# Mutating a minibinder against a Janibacter ImmA/IrrE family metallo-endopeptidase

The starting design was an 81-residue helical minibinder set against an ImmA/IrrE family metallo-endopeptidase from Janibacter, possibly a single domain of that protein. All structures and binding changes described here were computed, and none was measured in the lab.

Target sequence: MQHPYHPWRALRALAGWTLHWHDLGDPDVLGRTDYDRRTVTLSPGMTQAQRRSTIAHEVAHVERGPVPGHLQAREEEAADATAAERLITGAALIEAARWARSIHELADELWVDEDTVECRLRNLTPDELTQLMEVWRDDARAHGH

Starting binder sequence: MSEERKKRLEEMRKNAIEIAEPVDPRLALQIKVATYRIGDEKEEKTIKEVKEAIEEARNMGDEERKEKARELLEEIMKEVQ

Predicted starting complex, target first:
């Protein structure tokens, strides 16, 4: 299994939720969760990496439920973090980091959008931070690792 | 962390990445990740020191800038561990 988290399977498992496909009118908004109508809407023009990332984000919203308006910004951050952890395991991140030289290359290798990679990097465990710094250190590689 | 401090931290992060990226993209990634660990109020001294190092690096050639960016990364990592 190349991808331990399967966003489409998770989306299909949401009992009582309806999926819609239509343009959301904003190129920066690729998905939407409507708790009152119990609908998830997805933009039809996404790449596969964007689709996987967007679905995982909306699934996280559905599972976490609505929050009061003053907590919504914090809730978006939490949904992003949840989706990023599901899509990018620590092991996969460390492996991709061995050769990737940019956020773009990490996103391509991990089959997610760049924002998801950025979010994952903001939410590293202490052990993951240490491993990434070792992988990216030129001197460690130069000494015959 | 205050809104002003958040803006200073983000500006600092952007500037630190910009001095490193042209000379070593992997080092720029390390700096990006390290600056995500700079905390809130108790790390204000670190933000000031990093800004000073960035200004010094802007006046350096490529080889000196790479070494300065590496030193910057190591100082940030000491503060965030």
């Amino acid at each position: 299994m190349q991808h331990p988290y399967h966003p489409w399977r998770a989306l299909r498992a949401l009992a009582g939720w309806t999926l819609h496909w239509h343009d959301l009118g904003d190129p920066d908004v690729l998905g939407r969760t409507d708790y009152d109508r119990r609908t998830v809407t997805l933009s039809p023009g996404m790449t596969q990496a964007q689709r996987r990332s967007t679905i995982a984000h909306e699934v996280a919203h559905v599972e976490r439920g609505p929050v009061p308006g003053h907590l919504q910004a914090r809730e978006e951050e939490a949904a992003d973090a949840t989706a990023a952890e599901r899509l990018i395991t620590g092991a996969a991140l460390i492996e991709a980091a061995r050769w990737a030289r940019s956020i773009h290359e990490l996103a391509d290798e991990l089959w997610v959008d760049e924002d998801t990679v950025e979010c994952r990097l903001r939410n590293l465990t202490p052990d993951e931070l240490t491993q990434l710094m070792e992988v990216w250190r030129d001197d460690a590689r130069a000494h015959g690792h | 962390m205050s809104e002003e401090r958040k803006k200073r931290l983000e500006e600092m992060r952007k500037n630190a990445i910009e001095i490193a990226e042209p000379v070593d993209p992997r080092l720029a990634l390390q700096i990006k990740v390290a600056t995500y660990r700079i905390g809130d109020e108790k790390e204000e001294k670190t933000i000031k020191e990093v800004k000073e190092a960035i200004e010094e690096a802007r006046n350096m050639g490529d080889e000196e800038r790479k070494e300065k960016a590496r030193e910057l990364l190591e100082e940030i990592m000491k503060e965030v561990q």

The binder met the target mainly through its second helix. Binder Arg26 hydrogen-bonded to the backbone of target Ala97 and Ala100 and lay against Arg101 and Trp136. Binder Leu29, Gln30 and Val33 covered a largely nonpolar patch that included target Ile103, Leu121, Met133 and Trp136. Binder Lys32 formed a salt bridge with target Glu118, and binder Tyr36 hydrogen-bonded to the same glutamate. Binder Arg37 hydrogen-bonded to the backbone of target Leu124, while Met77 reached from the binder's fourth helix to target Leu129 and Met133.

Each round placed a mutation in the parent, meaning the best design up to that point.

## Round 1: Tyr36Trp

Against the parent, Tyr36Trp likely lost on binding by a wide margin. The tyrosine had hydrogen-bonded to target Glu118 and rested on Leu121 and Arg122. The variant could not be placed reliably, so its contacts were unknown. The larger indole may have fitted this spot poorly.

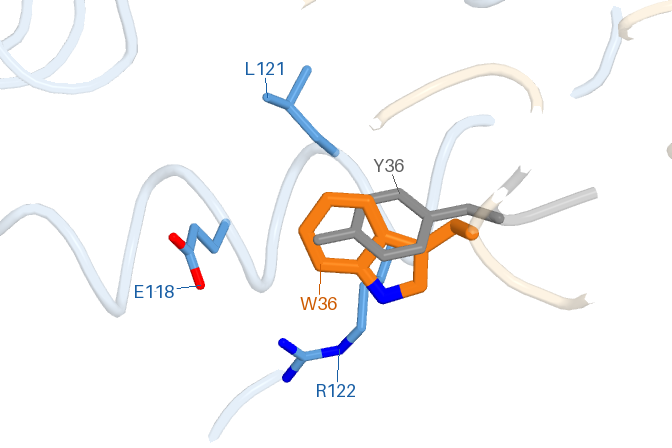
Tyr36Trp beside target Glu118, Leu121 and Arg122, with the old side chain in gray, the new one in orange and target residues in blue. Each close-up shows one of several predicted models, with close polar atoms joined by dashes; only those that persist from model to model count as bonds in the text.

## Round 2: Leu29Ala

Leu29Ala was predicted to be affinity-reducing. Leucine had touched target Arg101, Ser102, Ile103 and Trp136, whereas alanine reached only Ile103 and Trp136. Binder Met77 also lost target Leu129. A lone methyl group probably left too much of this surface uncovered.

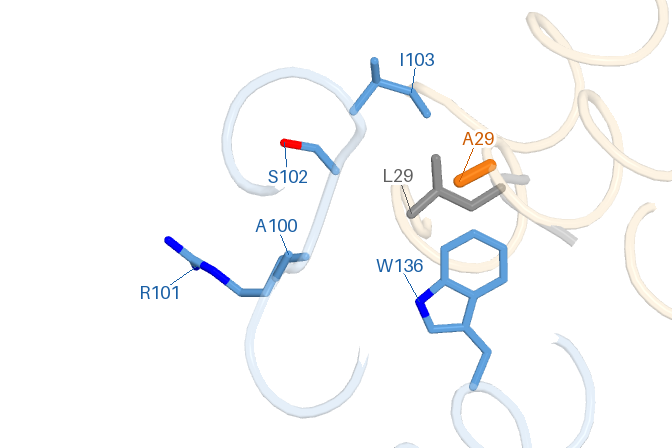
Leu29Ala with target Arg101, Ser102, Ile103 and Trp136.

## Round 3: Val33Phe

The modelled effect of Val33Phe was to weaken binding greatly. Valine had nestled among target Leu121, Met133 and Trp136, and no dependable arrangement emerged with phenylalanine. Both side chains are hydrophobic, so the likelier problem was size: a ring in the middle of the interface could hold the surfaces apart.

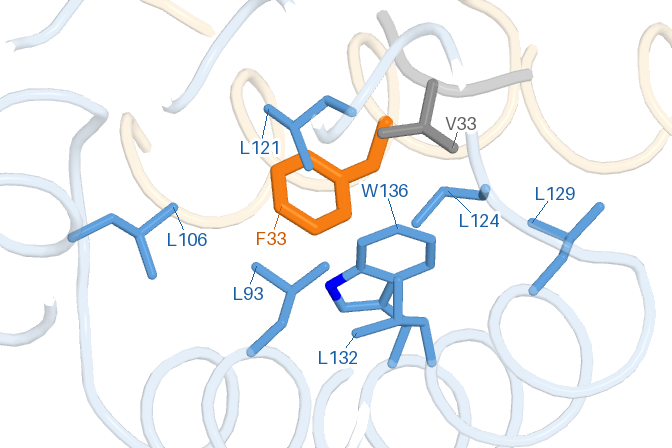
Val33Phe with target Leu121, Leu124, Leu129 and Trp136.

## Round 4: Leu29Arg

The Leu29Arg variant's predicted grip on the target was much looser than before. Its position on the target became uncertain, leaving no clear replacement for leucine's contacts with target Arg101, Ser102, Ile103 and Trp136. A long, positive side chain may have been hard to accommodate so near Arg101.

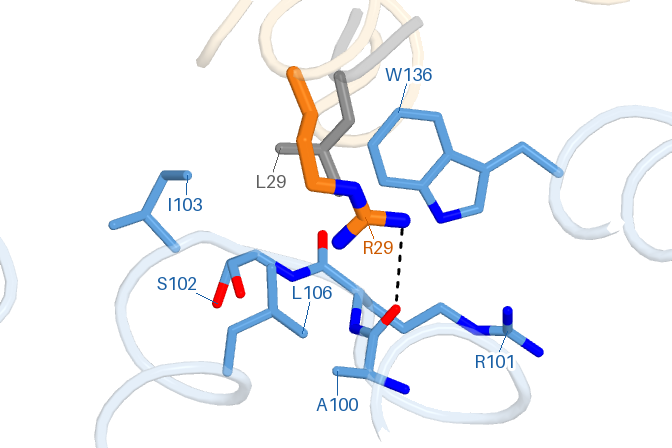
Leu29Arg with target Arg101, Ser102, Ile103 and Trp136.

## Round 5: Tyr36Asn

Tyr36Asn likely lost heavily to the parent on binding, and it yielded no trustworthy complex. Asparagine can form hydrogen bonds, but it is short and has no ring. It probably could not match tyrosine's reach toward target Glu118 or its coverage of Leu121 and Arg122.

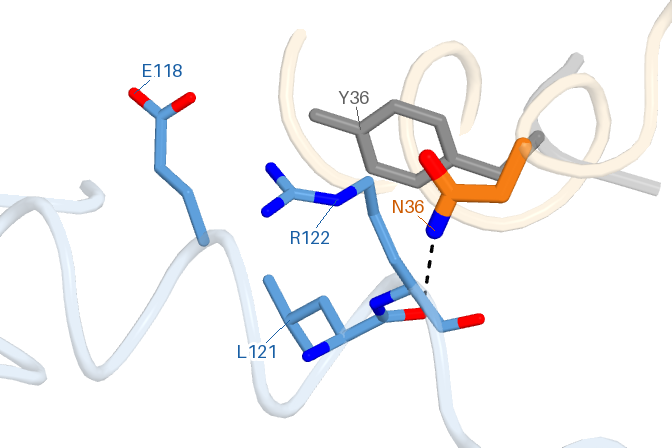
Tyr36Asn with target Glu118, Leu121 and Arg122.

## Round 6: Arg70Gly

Arg70Gly came out as strongly affinity-reducing in the prediction. Neither residue at this position in the binder's fourth helix made lasting contact with the target. Elsewhere, binder Arg26 gained a backbone-to-backbone hydrogen bond with target Arg101, while binder Leu29, Gln30 and Lys32 lost their packing against target Arg101, Met133 and Ile103, respectively. Direct contacts at position 70 could not explain the result, but glycine tends to destabilize helices and may have loosened the supporting fold.

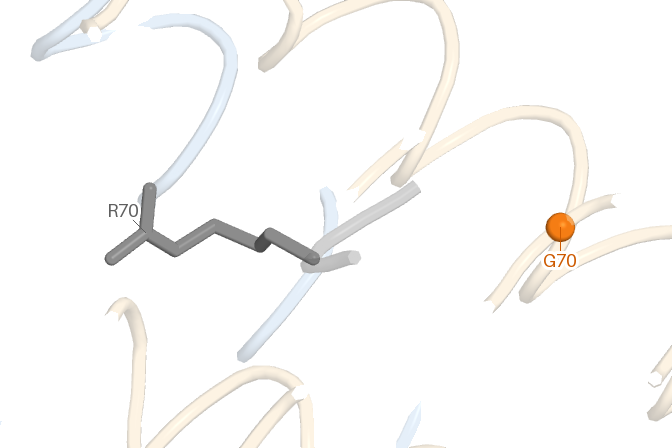
Arg70Gly with the old binder laid onto the new pose and no target residue near enough to be drawn.

## Round 7: Leu29Glu

Leu29Glu was computed to weaken binding sharply. Leucine had spanned target Arg101, Ser102, Ile103 and Trp136, but the glutamate variant found no convincing placement. In this parent, the interface may have depended on that nonpolar packing too much to absorb the cost of burying a carboxylate.

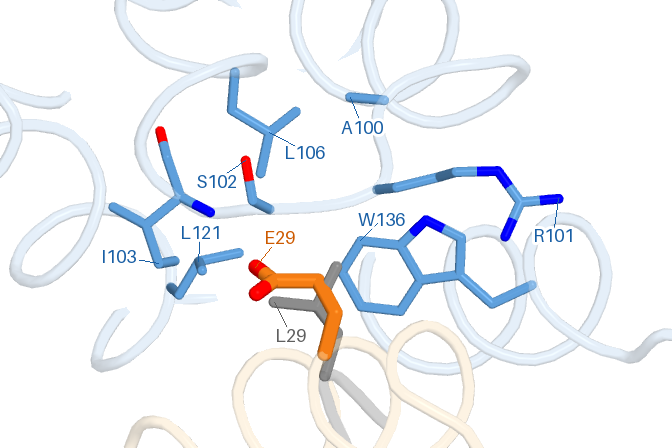
Leu29Glu laid onto the earlier design's pose, with target Arg101, Ile103, Leu121 and Trp136.

## Round 8: Met77Ser

With Met77Ser, the expected hold on the target was far looser. Methionine had extended from the fourth helix to target Leu129 and Met133, and the serine variant could not be positioned with any certainty. A short, polar side chain presumably could not bridge the gap to that hydrophobic pair.

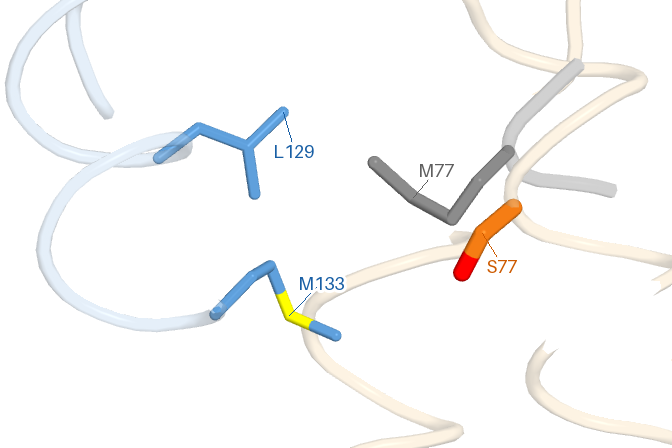
Met77Ser with target Leu129 and Met133.

## Round 9: Arg26Trp

Against the parent, Arg26Trp likely won on binding. Arginine had hydrogen-bonded to the backbone of target Ala97 and Ala100, but had also held its positive charge close to target Arg101. Tryptophan gave up those bonds and packed against Ala100, Arg101, Ser102 and Trp136. Replacing a repulsive charge with a broad aromatic surface plausibly outweighed the loss.

The binder also shifted on the target. Its Arg37 picked up target Pro126 and its Val80 reached Leu129, while its Leu29 moved off Arg101, Ser102 and Trp136. The mutation was carried forward in the new parent.

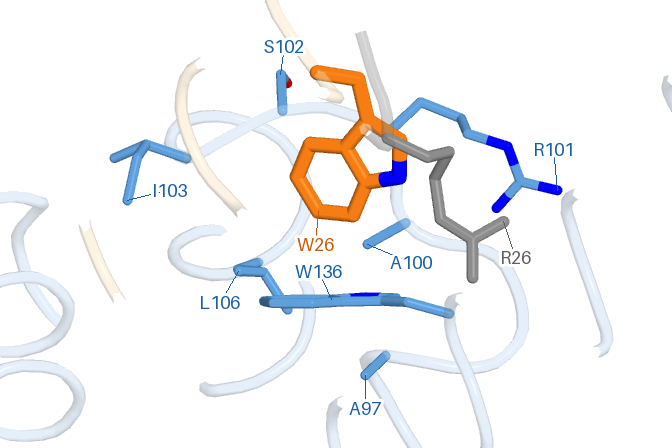
Arg26Trp with target Ala97, Ala100, Arg101, Ser102 and Trp136.

## Round 10: Arg37Trp

The prediction marked Arg37Trp as severely affinity-reducing. Arginine had lain against target Pro126 and Leu129, but tryptophan made no consistent contact. Binder Trp26 gained target Leu106 and binder Ala34 gained Met133. However, binder Lys32 lost its salt bridge to Glu118, Leu29 lost Ile103, and Val33 lost Met133. The bulky indole apparently found no seat and disturbed the rest of the helix's fit.

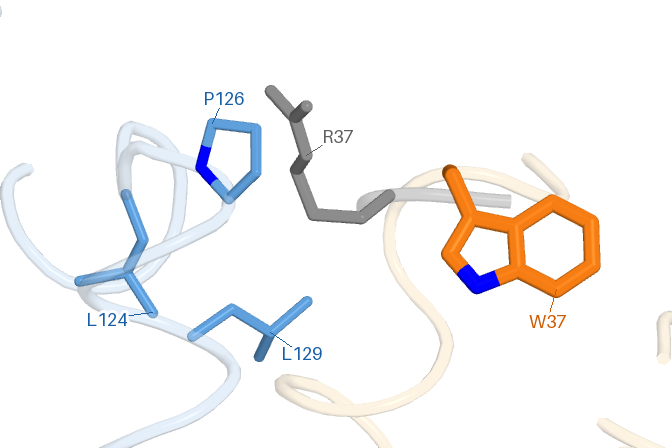
Arg37Trp with target Leu124, Pro126 and Leu129.

## Round 11: Val33Gln

What Val33Gln did to predicted binding was weaken it substantially. Valine had still sat among target Leu121, Met133 and Trp136, and the glutamine variant gave no credible complex. A longer side chain ending in an amide probably suited this snug, nonpolar site in neither shape nor chemistry.

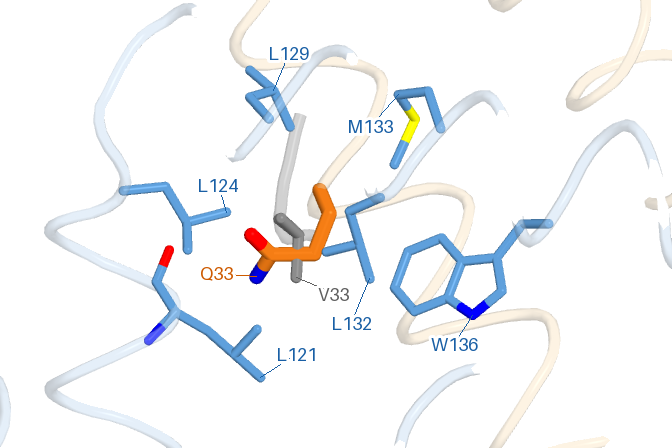
Val33Gln with target Leu121, Met133 and Trp136.

## Round 12: Tyr36Phe

The Tyr36Phe variant's modelled grip was far looser than the parent's. Tyrosine in this parent had packed only against target Arg122, and phenylalanine touched Leu121 as well. Binder Trp26 gained target Leu106, while binder Leu29 lost Ile103 and Met77 lost Leu129.

The contacts did not readily explain so large a drop. Removing the hydroxyl ruled out a hydrogen bond to target Glu118, which may have mattered, but this parent had not shown that bond either.

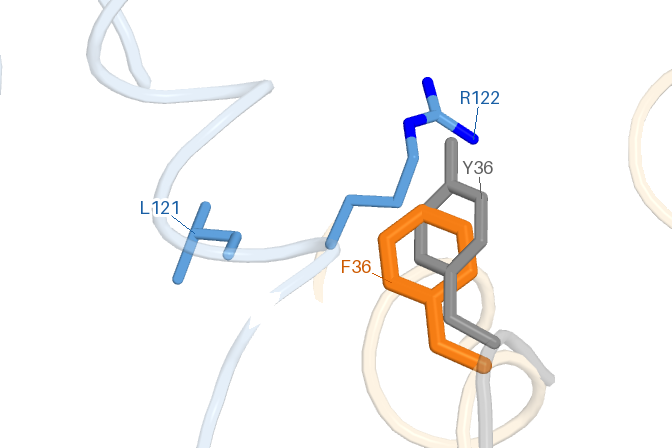
Tyr36Phe with target Leu121 and Arg122.

## Round 13: Val33Arg

Val33Arg likely fell well behind the parent on binding. No reliable structure showed what replaced valine's packing against target Leu121, Met133 and Trp136. Arginine, like phenylalanine and glutamine, is larger than valine, which suggested limited room here. Burying its charge would probably have added to the cost.

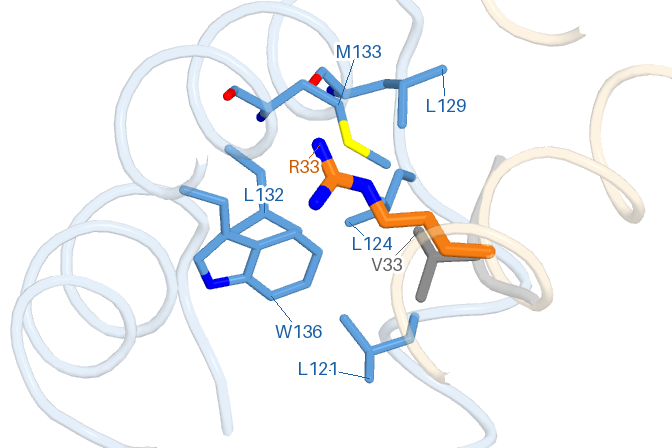
Val33Arg laid onto the earlier design's pose, with target Leu121, Met133 and Trp136.

## Round 14: Met77Phe

Met77Phe was computed to be strongly affinity-reducing. Methionine had rested on target Leu129 and Met133, whereas the phenylalanine variant's placement remained unresolved. Together with the serine result, this suggested that the site needed both nonpolar reach and a chain flexible enough to fit.

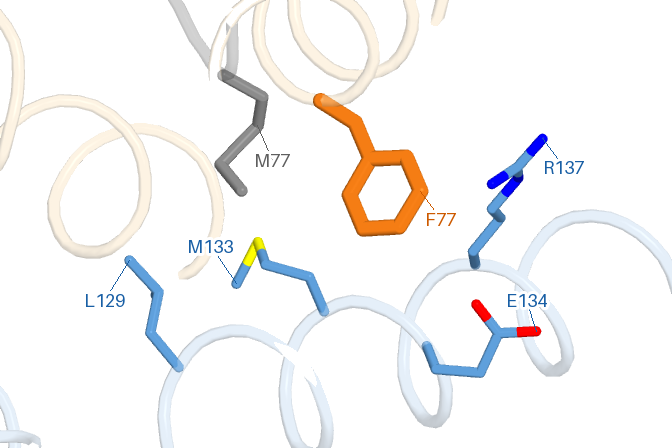
Met77Phe with target Leu129, Met133, Glu134 and Arg137.

## Round 15: Arg37His

The predicted effect of Arg37His was to strengthen binding. Arginine had touched target Pro126 and Leu129. Histidine kept Leu129, added Arg122 and Leu124, and hydrogen-bonded to the backbone of Leu121. Its compact, polar ring seemed to fit where tryptophan had not.

Binder Leu29 also regained target Ser102 and Trp136, while binder Trp26 let go of Ala100 and Ser102. The variant, carrying Trp26 and His37, became the parent.

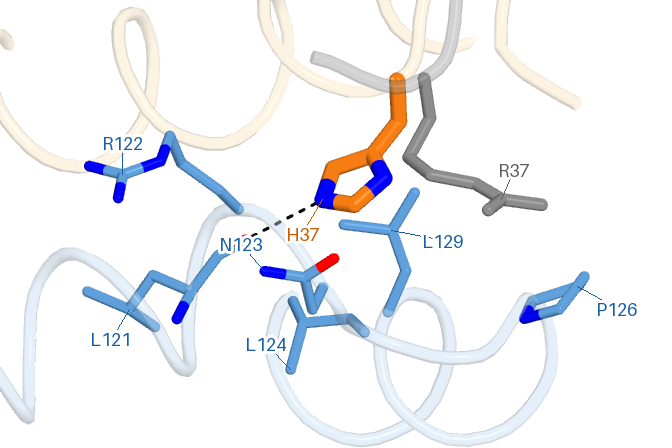
Arg37His with target Leu121, Arg122, Leu124, Pro126 and Leu129.

## Round 16: Leu29Pro

The Leu29Pro variant's expected grip was looser than before. Leucine had covered target Ser102, Ile103 and Trp136, but proline kept only Trp136, although binder Gln30 gained target Met133. Proline has less reach and lacks a backbone NH, so it may have both reduced packing and strained the helix.

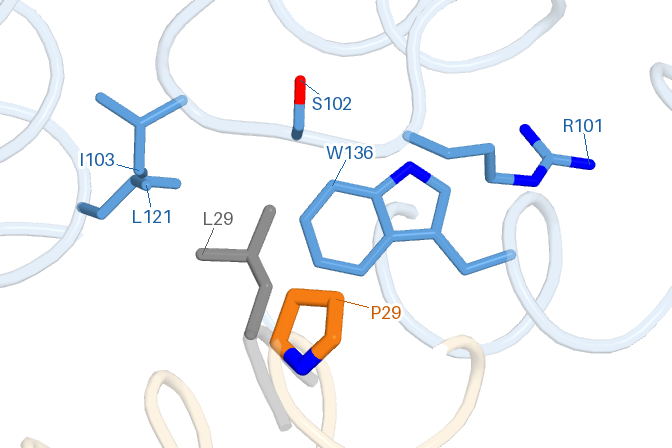
Leu29Pro with target Ser102, Ile103 and Trp136.

## Round 17: Leu29Glu

Against this parent, Leu29Glu likely tied on binding. Glutamate kept leucine's contact with target Ile103, lost Ser102 and Trp136, and brought its negative charge near target Glu118. Binder Trp26 gained target Ser102, and binder Leu73 gained Met133.

The same mutation had been very costly in round 7. The parent now carried Trp26 and His37, which may together have made the interface less dependent on Leu29. Leucine was retained.

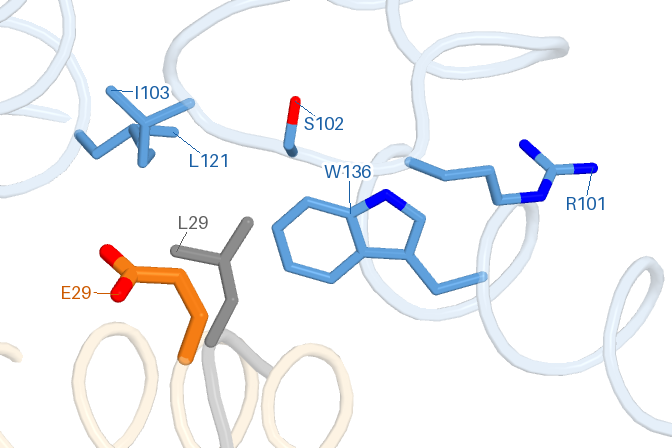
Leu29Glu with target Ser102, Ile103, Leu121 and Trp136.

## Round 18: Gln30Tyr

Gln30Tyr was predicted to be roughly affinity-neutral. Glutamine had touched only target Trp136, while tyrosine also reached Leu132 and Met133. Binder Leu27 gained target Trp136, and binder Leu73 gained Met133 and Trp136, but binder Leu29 and Val33 both lost Trp136. The ring appeared to redistribute packing without a net benefit, and the parent stayed unchanged.

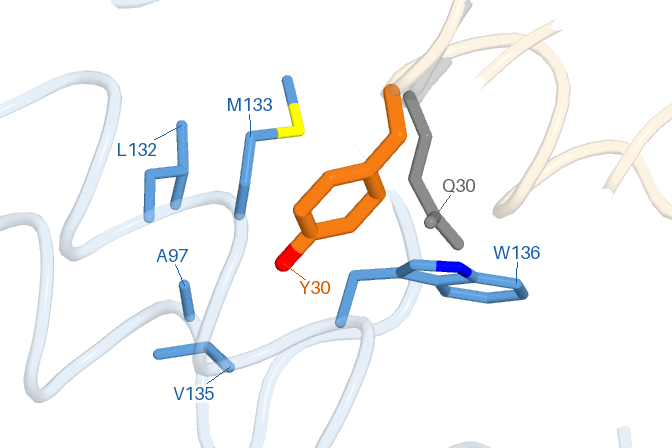
Gln30Tyr with target Leu132, Met133 and Trp136.

## The final design: Arg26Trp + Arg37His

The best design was Arg26Trp + Arg37His. It was predicted to bind far better than the starting design, and its interface was modelled with confidence.

Final binder sequence: MSEERKKRLEEMRKNAIEIAEPVDPWLALQIKVATYHIGDEKEEKTIKEVKEAIEEARNMGDEERKEKARELLEEIMKEVQ

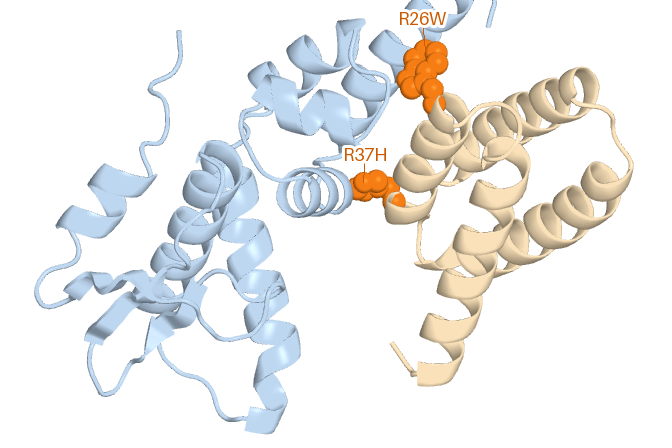
The whole final complex, with the target in pale blue, the binder in pale orange and the side chains that differ from the start as orange spheres.

## What this target wants from a binder

The predictions favored a helix laid across target Leu121, Met133 and Trp136, with a well-fitting ring at each end of the contact stretch. At binder position 26, they preferred tryptophan to a positive charge, and it ended up against target Arg101, Trp136 and Asp139. At position 37, they preferred histidine, which bonded to the backbone of target Leu121, and rejected the bulkier tryptophan.

Between those ends, binder position 33 called for a compact hydrophobic residue, with valine beating every larger replacement tried. Position 36 favored tyrosine, which in the final model rested on target Arg122 and hydrogen-bonded to Glu118. Binder Lys32 formed a salt bridge with that glutamate, though it was never mutated. Leucine was the safest choice at position 29, as alanine, proline and arginine lowered predicted affinity and glutamate was tolerated only in the later parent. Position 30 accepted either glutamine or tyrosine.

Beyond that helix, the predictions favored flexible, nonpolar Met77 against target Leu129 and Met133, with binder Val80 also touching Leu129. They argued against serine or phenylalanine at 77, and against glycine at 70, even though that position lay off the interface.